Designing a nanobody against GrpE

The target is GrpE, a nucleotide exchange factor, from a bacterium of the Parcubacteria group; the sequence may represent a single domain.

Target: MSEQFKGEKGPASENLEDQKHRELQEAMDEEDRIMREIDNVLASTQDKAEAEKIVLEKLAPLMDEAMKKSSEALRVWLDTMREASERERKELNDMEKDLGKE

Starting nanobody: QVQLQESGGGLVQAGGSLRLSCAASGRTFSIKSMGWFRQAPGKEREFVATVSWSDGSPVYADFVKGRFTLSRDNAKNMVYLQMNSLKPEDTAVYYCGANRSTFPVTSDKLYHYWGQGTQVTVSS

Here is the predicted structure of the unmutated complex.
């Protein structure tokens, strides 16, 4: 019951790891949407040089921004997972000390 | 992050052959095509050959004229460039590039990941 007393809000209570994982998935989904549009232009435009020009002018800047966001989201998620792993190791170490008192 | 590592460059006499390799590592699930580009001193980087993971045939620059063959090993995330009948004009730094598109695009500005390059020098 300690979770309900941590100042968490309303209807959703998500641990930090799950929240950051979801944010990473959302950033990757946005990348995938832009990549699909890029592939659609490449597939639907008969002149390959014209298709690549359209992608470079219209979609590549959006893709660059989306990649920046997903790279940051990945870094944040990895840091969060590292911190969670460190907490787990500390908890196990504390349990071992308690058992050793027996 | 994706890391690309080229190998196989060197010095060779005109008419000779070299085989370049490029291995991709890291977040490789996002890579859908890989290719080769080259840059001679004082020139812009130019397209050589590329291939998509999605079962497409390789695409070659016109100057290749059957002298180079691109092959791939999708399971290892590797591409190879077999270069035969080398000419002094082929002297350049050769770069491996990777792209997230399933289409084998030829503009280097559409490639997001690059290796450090490998020098190919063809003496007359």
């Amino acid at each position: 019951m300690s979770e309900q007393f941590k100042g968490e809000k309303g209807p959703a209570s998500e641990n930090l790891e799950d929240q950051k994982h979801r944010e990473l998935q959302e950033a990757m989904d946005e990348e995938d949407r832009i990549m699909r549009e890029i592939d659609n232009v490449l597939a639907s435009t008969q002149d390959k040089a014209e298709a690549e020009k359209i992608v470079l002018e219209k979609l590549a800047p959006l893709m660059d921004e989306a990649m920046k966001k997903s790279s940051e989201a990945l870094r944040v998620w990895l840091d969060t997972m590292r911190e969670a792993s460190e907490r787990e190791r500390k908890e196990l170490n504390d349990m071992e000390k308690d058992l050793g008192k027996e | 992050q994706v890391q690309l590592q080229e190998s196989g460059g060197g010095l060779v006499q005109a008419g000779g052959s070299l085989r370049l390799s490029c291995a991709a590592s890291g977040r490789t699930f996002s890579i859908k095509s890989m290719g080769w580009f080259r840059q001679a001193p004082g020139k812009e980087r130019e397209f050589v050959a590329t291939v998509s993971w999605s079962d497409g045939s390789p695409v070659y620059a016109d100057f290749v004229k059957g002298r180079f063959t691109l092959s791939r090993d999708n399971a290892k995330n590797m591409v190879y460039l077999q270069m035969n009948s080398l000419k002094p004009e082929d002297t350049a730094v050769y770069y491996c590039g990777a792209n997230r598109s399933t289409f084998p695009v030829t503009s280097d500005k559409l490639y997001h990941y690059w290796g450090q390059g490998t020098q190919v020098t063809v003496s007359s």

The site is helical and mixes acidic residues (target E31, D39 and E52) with nonpolar ones (including target M35, L42, L56 and M67). The nanobody meets it mainly through CDR3, with some contact from CDR1. Numbering is sequential along each chain, without antibody conventions.

Every structure and binding outcome here comes from computation rather than experiment. All mutations are in the nanobody, and each design is built on and compared with the baseline, the best design so far.

1. The first design combines S101I, V105S and H112F in CDR3. Originally, S101 hydrogen-bonds to target D39, V105 rests against target L42 and E52, and H112 meets target M67. Predicted binding is reduced. No reliable pose emerges, and the loss cannot be assigned to any one mutation.

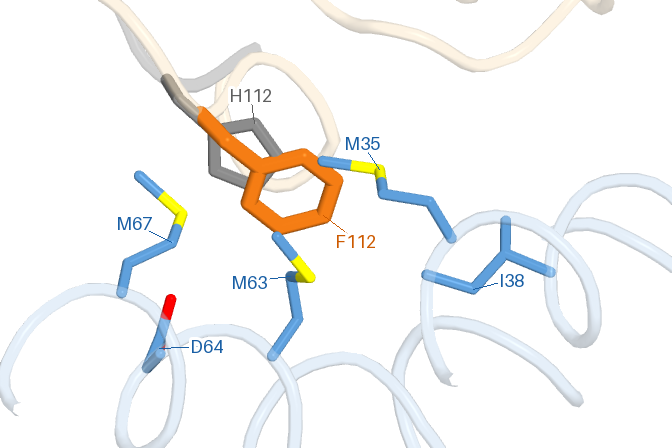
H112F near target M35, I38, M63, D64 and M67, with the old side chain gray, the new one orange and target residues blue. The close-ups each come from a single predicted structure, whose polar contacts are dashed; the text counts only contacts that most of the models share.

2. R27T, S107L and Y113D replace a CDR1 salt bridge partner of target E31, a serine whose backbone bonds to target E52, and a tyrosine lying against target M67. The design is predicted to bind worse. Its placement is uncertain, but trading a positive charge for a negative one plausibly suits this acidic surface poorly.

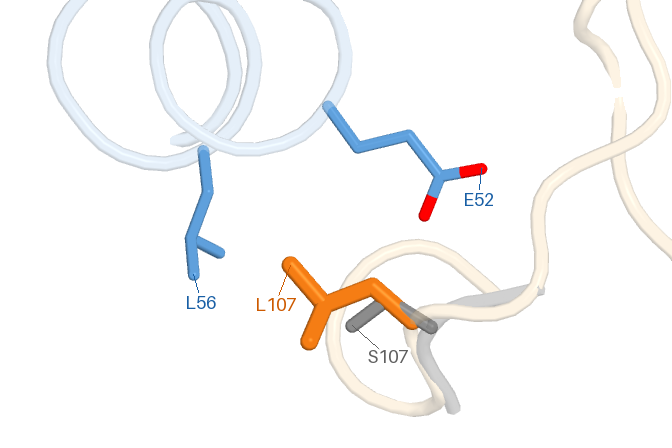
S107L laid onto the earlier pose, beside target E52 and L56.

3. S101E changes only the serine that hydrogen-bonds to target D39. This is computed to be strongly unfavorable. The model finds no dependable binding arrangement, probably because the new carboxylate would repel the aspartate.

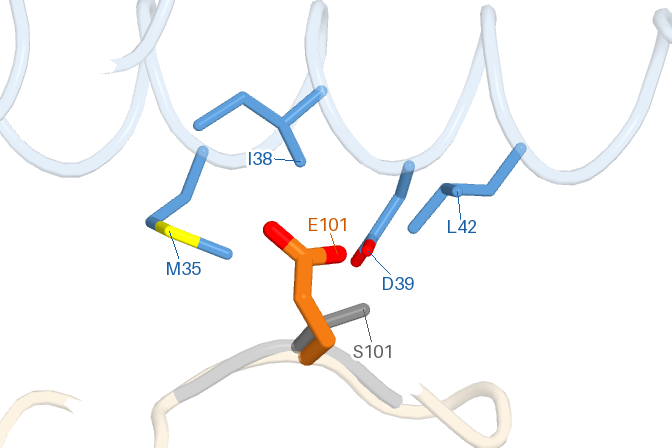
S101E laid onto the earlier pose, among target M35, I38, D39 and L42.

4. K109R exchanges a CDR3 lysine touching target L56 for arginine. Predicted binding is essentially unchanged, so the starting design remains the baseline. Arginine makes the same contact, suggesting that either long side chain can cover the leucine.

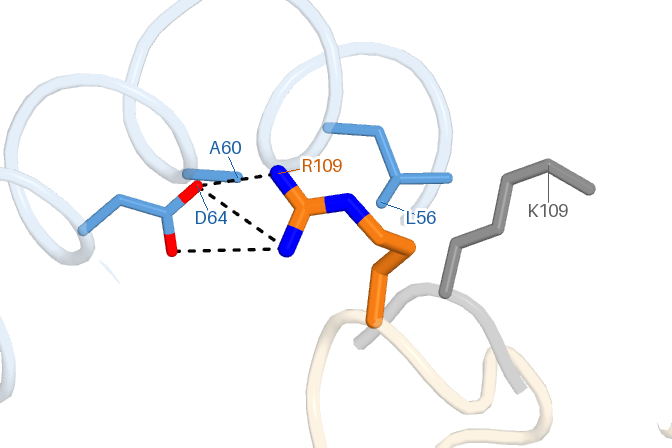
K109R with target L56, A60 and D64.

5. F29W enlarges the CDR1 ring that leans on target M28. The result is inferior by the score. The bulkier indole may be hard to accommodate, although there is no trustworthy pose in which to check.

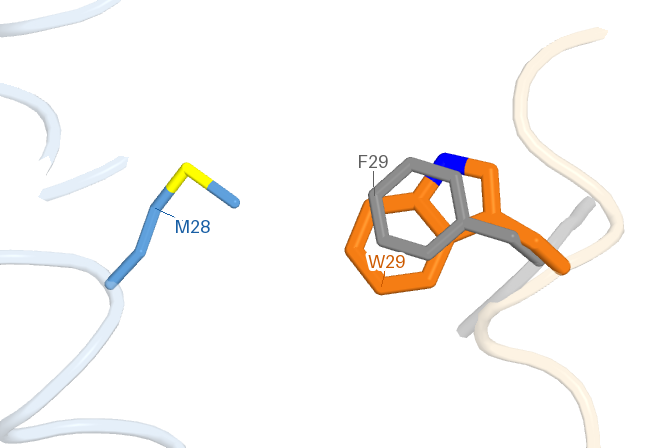
F29W beside target M28.

6. Y113L substitutes leucine for the CDR3 tyrosine against target M67. Predicted binding falls, and the nanobody cannot be placed with confidence. A broad ring may cover the methionine, or support the loop, better than a branched chain does.

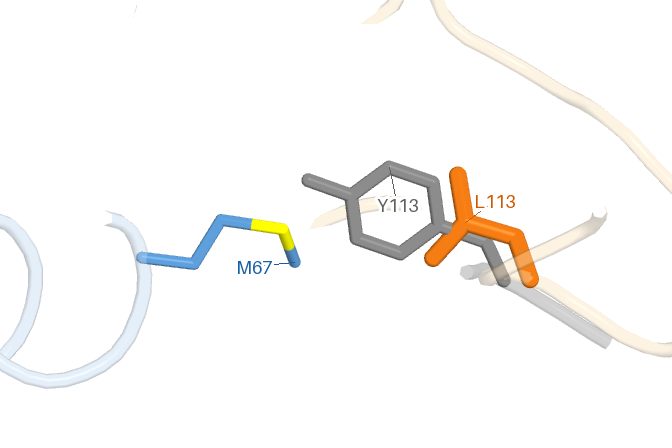
Y113L beside target M67.

7. S101L puts leucine in place of the serine bonded to target D39. Predicted binding is improved, and this becomes the baseline. L101 nestles against target M35, I38 and D39, while binder T102 and F103 gain backbone hydrogen bonds to D39 and binder S107 reaches target L56. Leucine appears to fill a nonpolar patch while the neighboring backbone satisfies the aspartate. Isoleucine in design 1 came with other mutations, so its own merit is unknown.

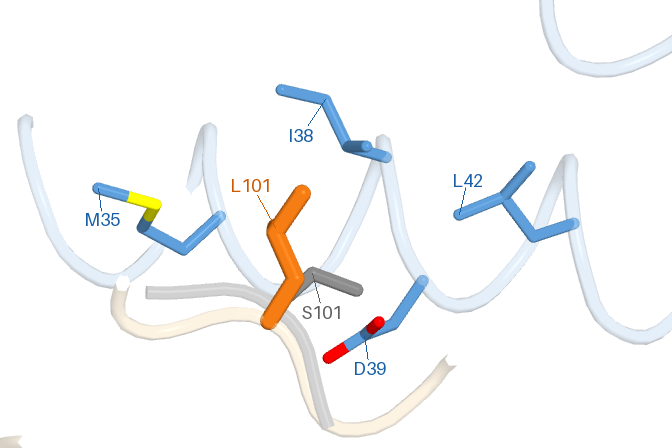
S101L among target M35, I38, D39 and L42.

8. V105T swaps a methyl group for a hydroxyl on the valine contacting target L42 and E52. The mutation is computed to be unfavorable. Threonine only grazes those residues, binder T106 loses its backbone bond to E52, and binder S107 loses contact with target L56. Since the two side chains are similar in shape, nonpolar character probably helps seat this stretch of loop.

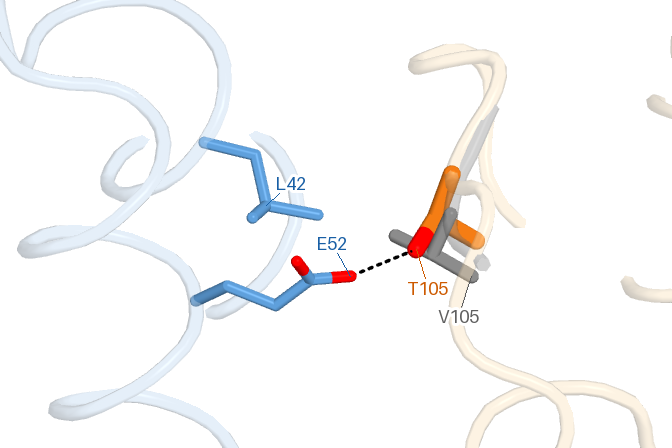
V105T with target L42 and E52.

9. L101N, V105H and L110A alter three nonpolar CDR3 contacts: L101 with target M35, I38 and D39, V105 with target L42 and E52, and L110 with target V55 and L56. This design is predicted to bind much worse and has no credible pose. The combined loss of hydrophobic surface is a likely cause, though the individual effects cannot be separated.

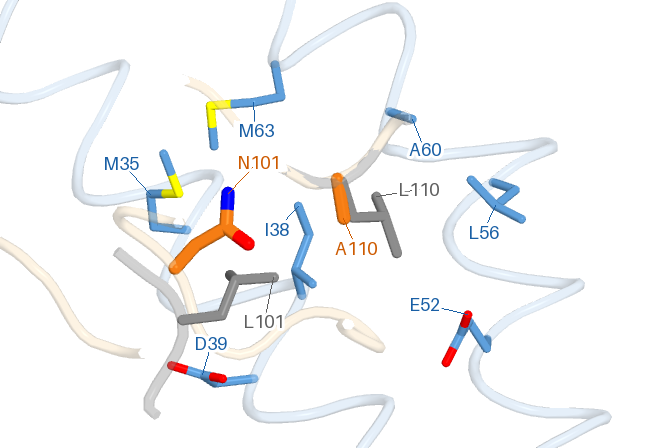
L101N and L110A laid onto the earlier pose, with target M35, I38, D39, E52, L56, A60 and M63.

10. R100K changes the CDR3 arginine that lies along target E31 and M35 and forms salt bridges with target E31 and D32. The lysine variant is superior by the score and becomes the baseline. K100 keeps the packing and the E31 bridge but gives up D32, while binder H112 gains a hydrogen bond to target D64. The slimmer side chain may let the loop settle better, outweighing the lost charge pair.

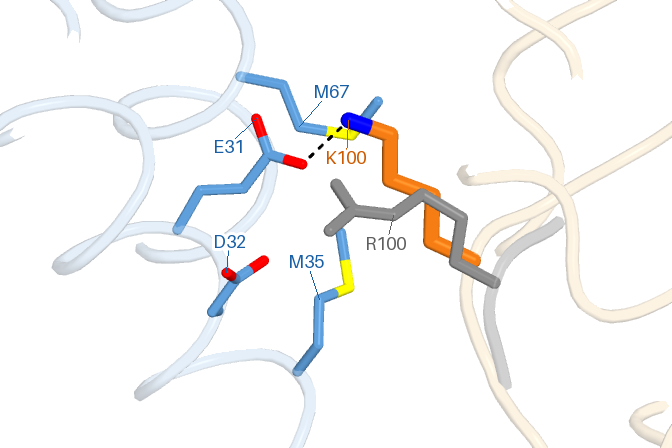
R100K with target E31, D32, M35 and M67.

11. T102Q, F103I and K109R are made together. T102 bonds to target D39 through both backbone and side chain; F103 bonds to it through the backbone and covers target D39, L42 and A43; K109 only brushes target L56 and M63. The combination is predicted to bind better, and all three mutations carry forward. Q102 keeps just the backbone bond, I103 preserves the phenylalanine's contacts, and R109 rests on L56 and forms a salt bridge with target D64. That bridge may help, but K109R alone was neutral on the starting design, and no single mutation can take the credit.

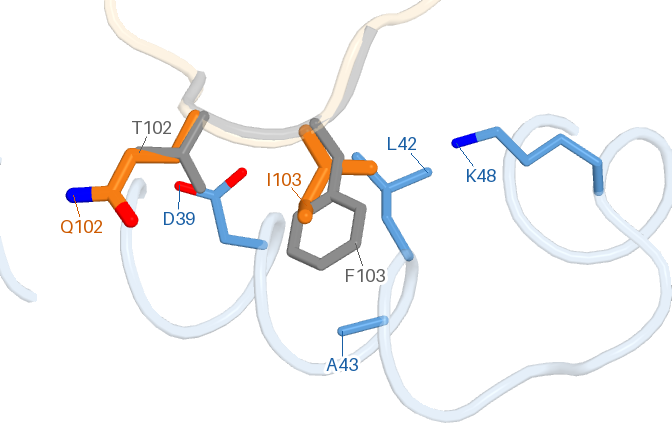
F103I and T102Q with target D39, L42, A43 and K48.

12. H112F, now on its own, replaces the histidine against target M63 and M67. Predicted binding is sharply reduced. Phenylalanine adds contact with target M35, and binder K100 gains a bridge to target D32. However, K100 no longer packs against target E31, binder I103 loses its packing against target D39, and the bridge from binder R109 to target D64 disappears. The larger, nonpolar ring seems to shift the loop at its neighbors' expense.

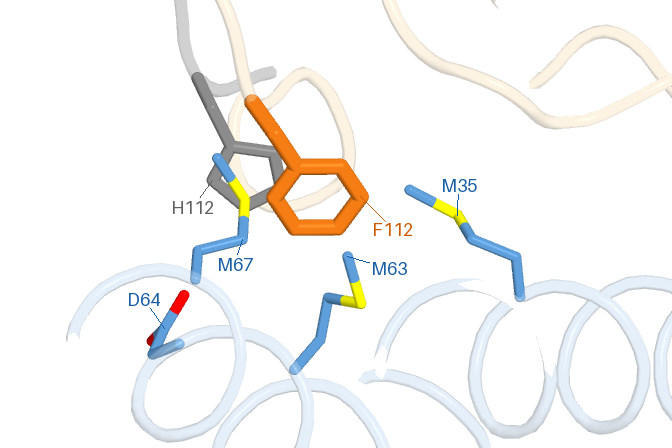
H112F with target M35, M63, D64 and M67.

13. S33N mutates a CDR1 serine that makes no consistent contact with the target. The design is far inferior by the score. Asparagine makes none either, yet binder K100, I103 and H112 lose packing against target E31, D39 and M63, respectively. The effect is presumably indirect, perhaps through the way CDR1 supports CDR3.

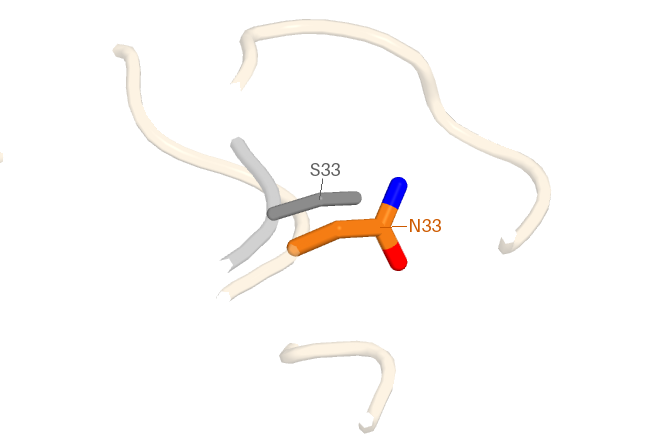
S33N, with no target residue close enough to be drawn.

14. F29S removes a CDR1 ring that, in the current baseline, no longer touches the target consistently. Predicted binding stays about the same, and the baseline keeps F29. Serine also stays clear of the target, suggesting that this position contributes little in the present pose.

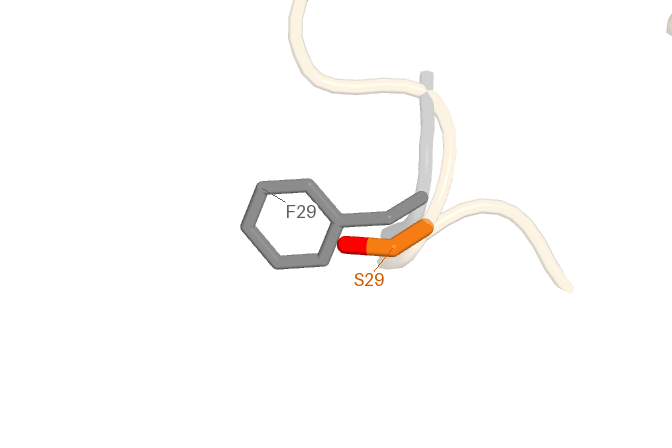
F29S, with no target residue near enough to be shown.

15. K100R restores arginine where lysine lies along target E31 and M35 and pairs with the E31 carboxylate. The reversal is computed to be unfavorable. Arginine bridges both target E31 and D32, and binder H112 gains contact with M35, but position 100 loses its packing and binder I103 no longer packs against target D39. As in design 10, fit appears to matter more than an extra salt bridge.

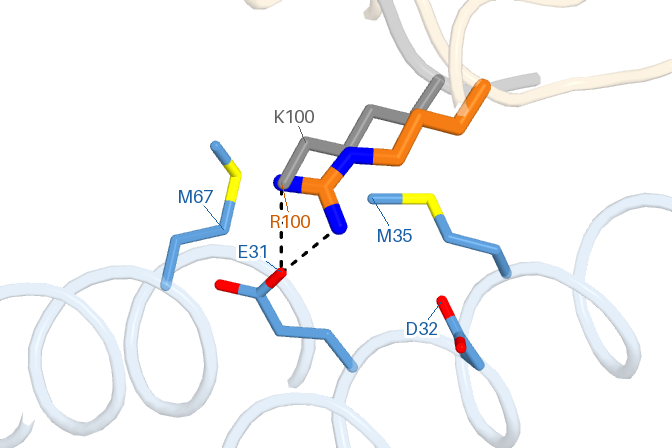
K100R with target E31, D32, M35 and M67.

16. L110P introduces proline at the leucine covering target V55, L56 and M63. The variant is predicted to bind far worse, with no convincing pose. Proline has less nonpolar reach and constrains the backbone, and either property could disrupt CDR3.

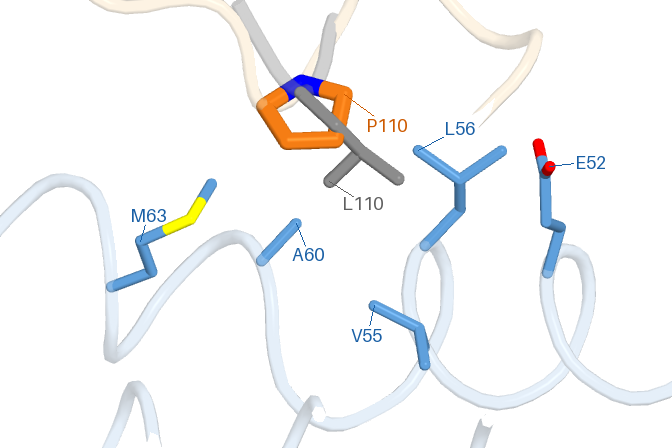
L110P laid onto the earlier pose, with target E52, V55, L56, A60 and M63.

The best design overall is design 11, carrying R100K, S101L, T102Q, F103I and K109R. It is predicted to bind far better than the starting nanobody, with moderate confidence in the modelled interface.

Final nanobody: QVQLQESGGGLVQAGGSLRLSCAASGRTFSIKSMGWFRQAPGKEREFVATVSWSDGSPVYADFVKGRFTLSRDNAKNMVYLQMNSLKPEDTAVYYCGANKLQIPVTSDRLYHYWGQGTQVTVSS

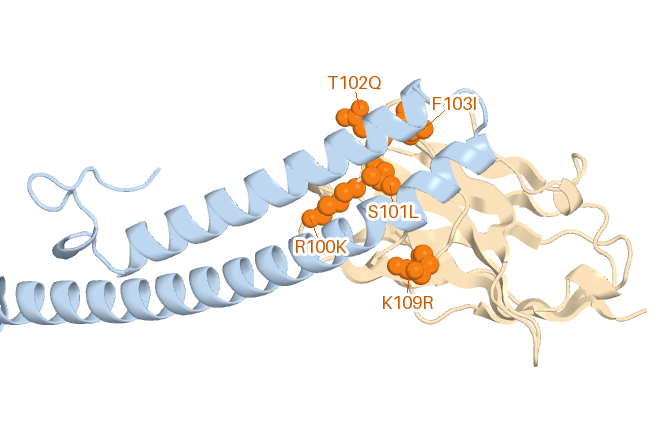
The final complex, with the target pale blue, the binder pale orange and side chains that differ from the start as orange spheres.

The predictions favor a CDR3 that lays nonpolar side chains along the helical surface: L101 against target M35 and I38, I103 against target L42 and A43, V105 against target L42, and L110 against target V55, L56 and M63. Around these, the loop answers the target's acids. The backbone at binder positions 102 and 103 bonds to target D39, binder T106 and S107 bond to target E52, K100 pairs with target E31, and R109 pairs with target D64.

The predictions also prefer lysine to arginine at binder position 100, histidine to phenylalanine at 112, and serine to asparagine at 33, and on the starting design they favor keeping F29 over tryptophan and Y113 over leucine. They argue against an acid at 101, a polar residue at 105, proline at 110, and added contacts that cost the loop its existing fit.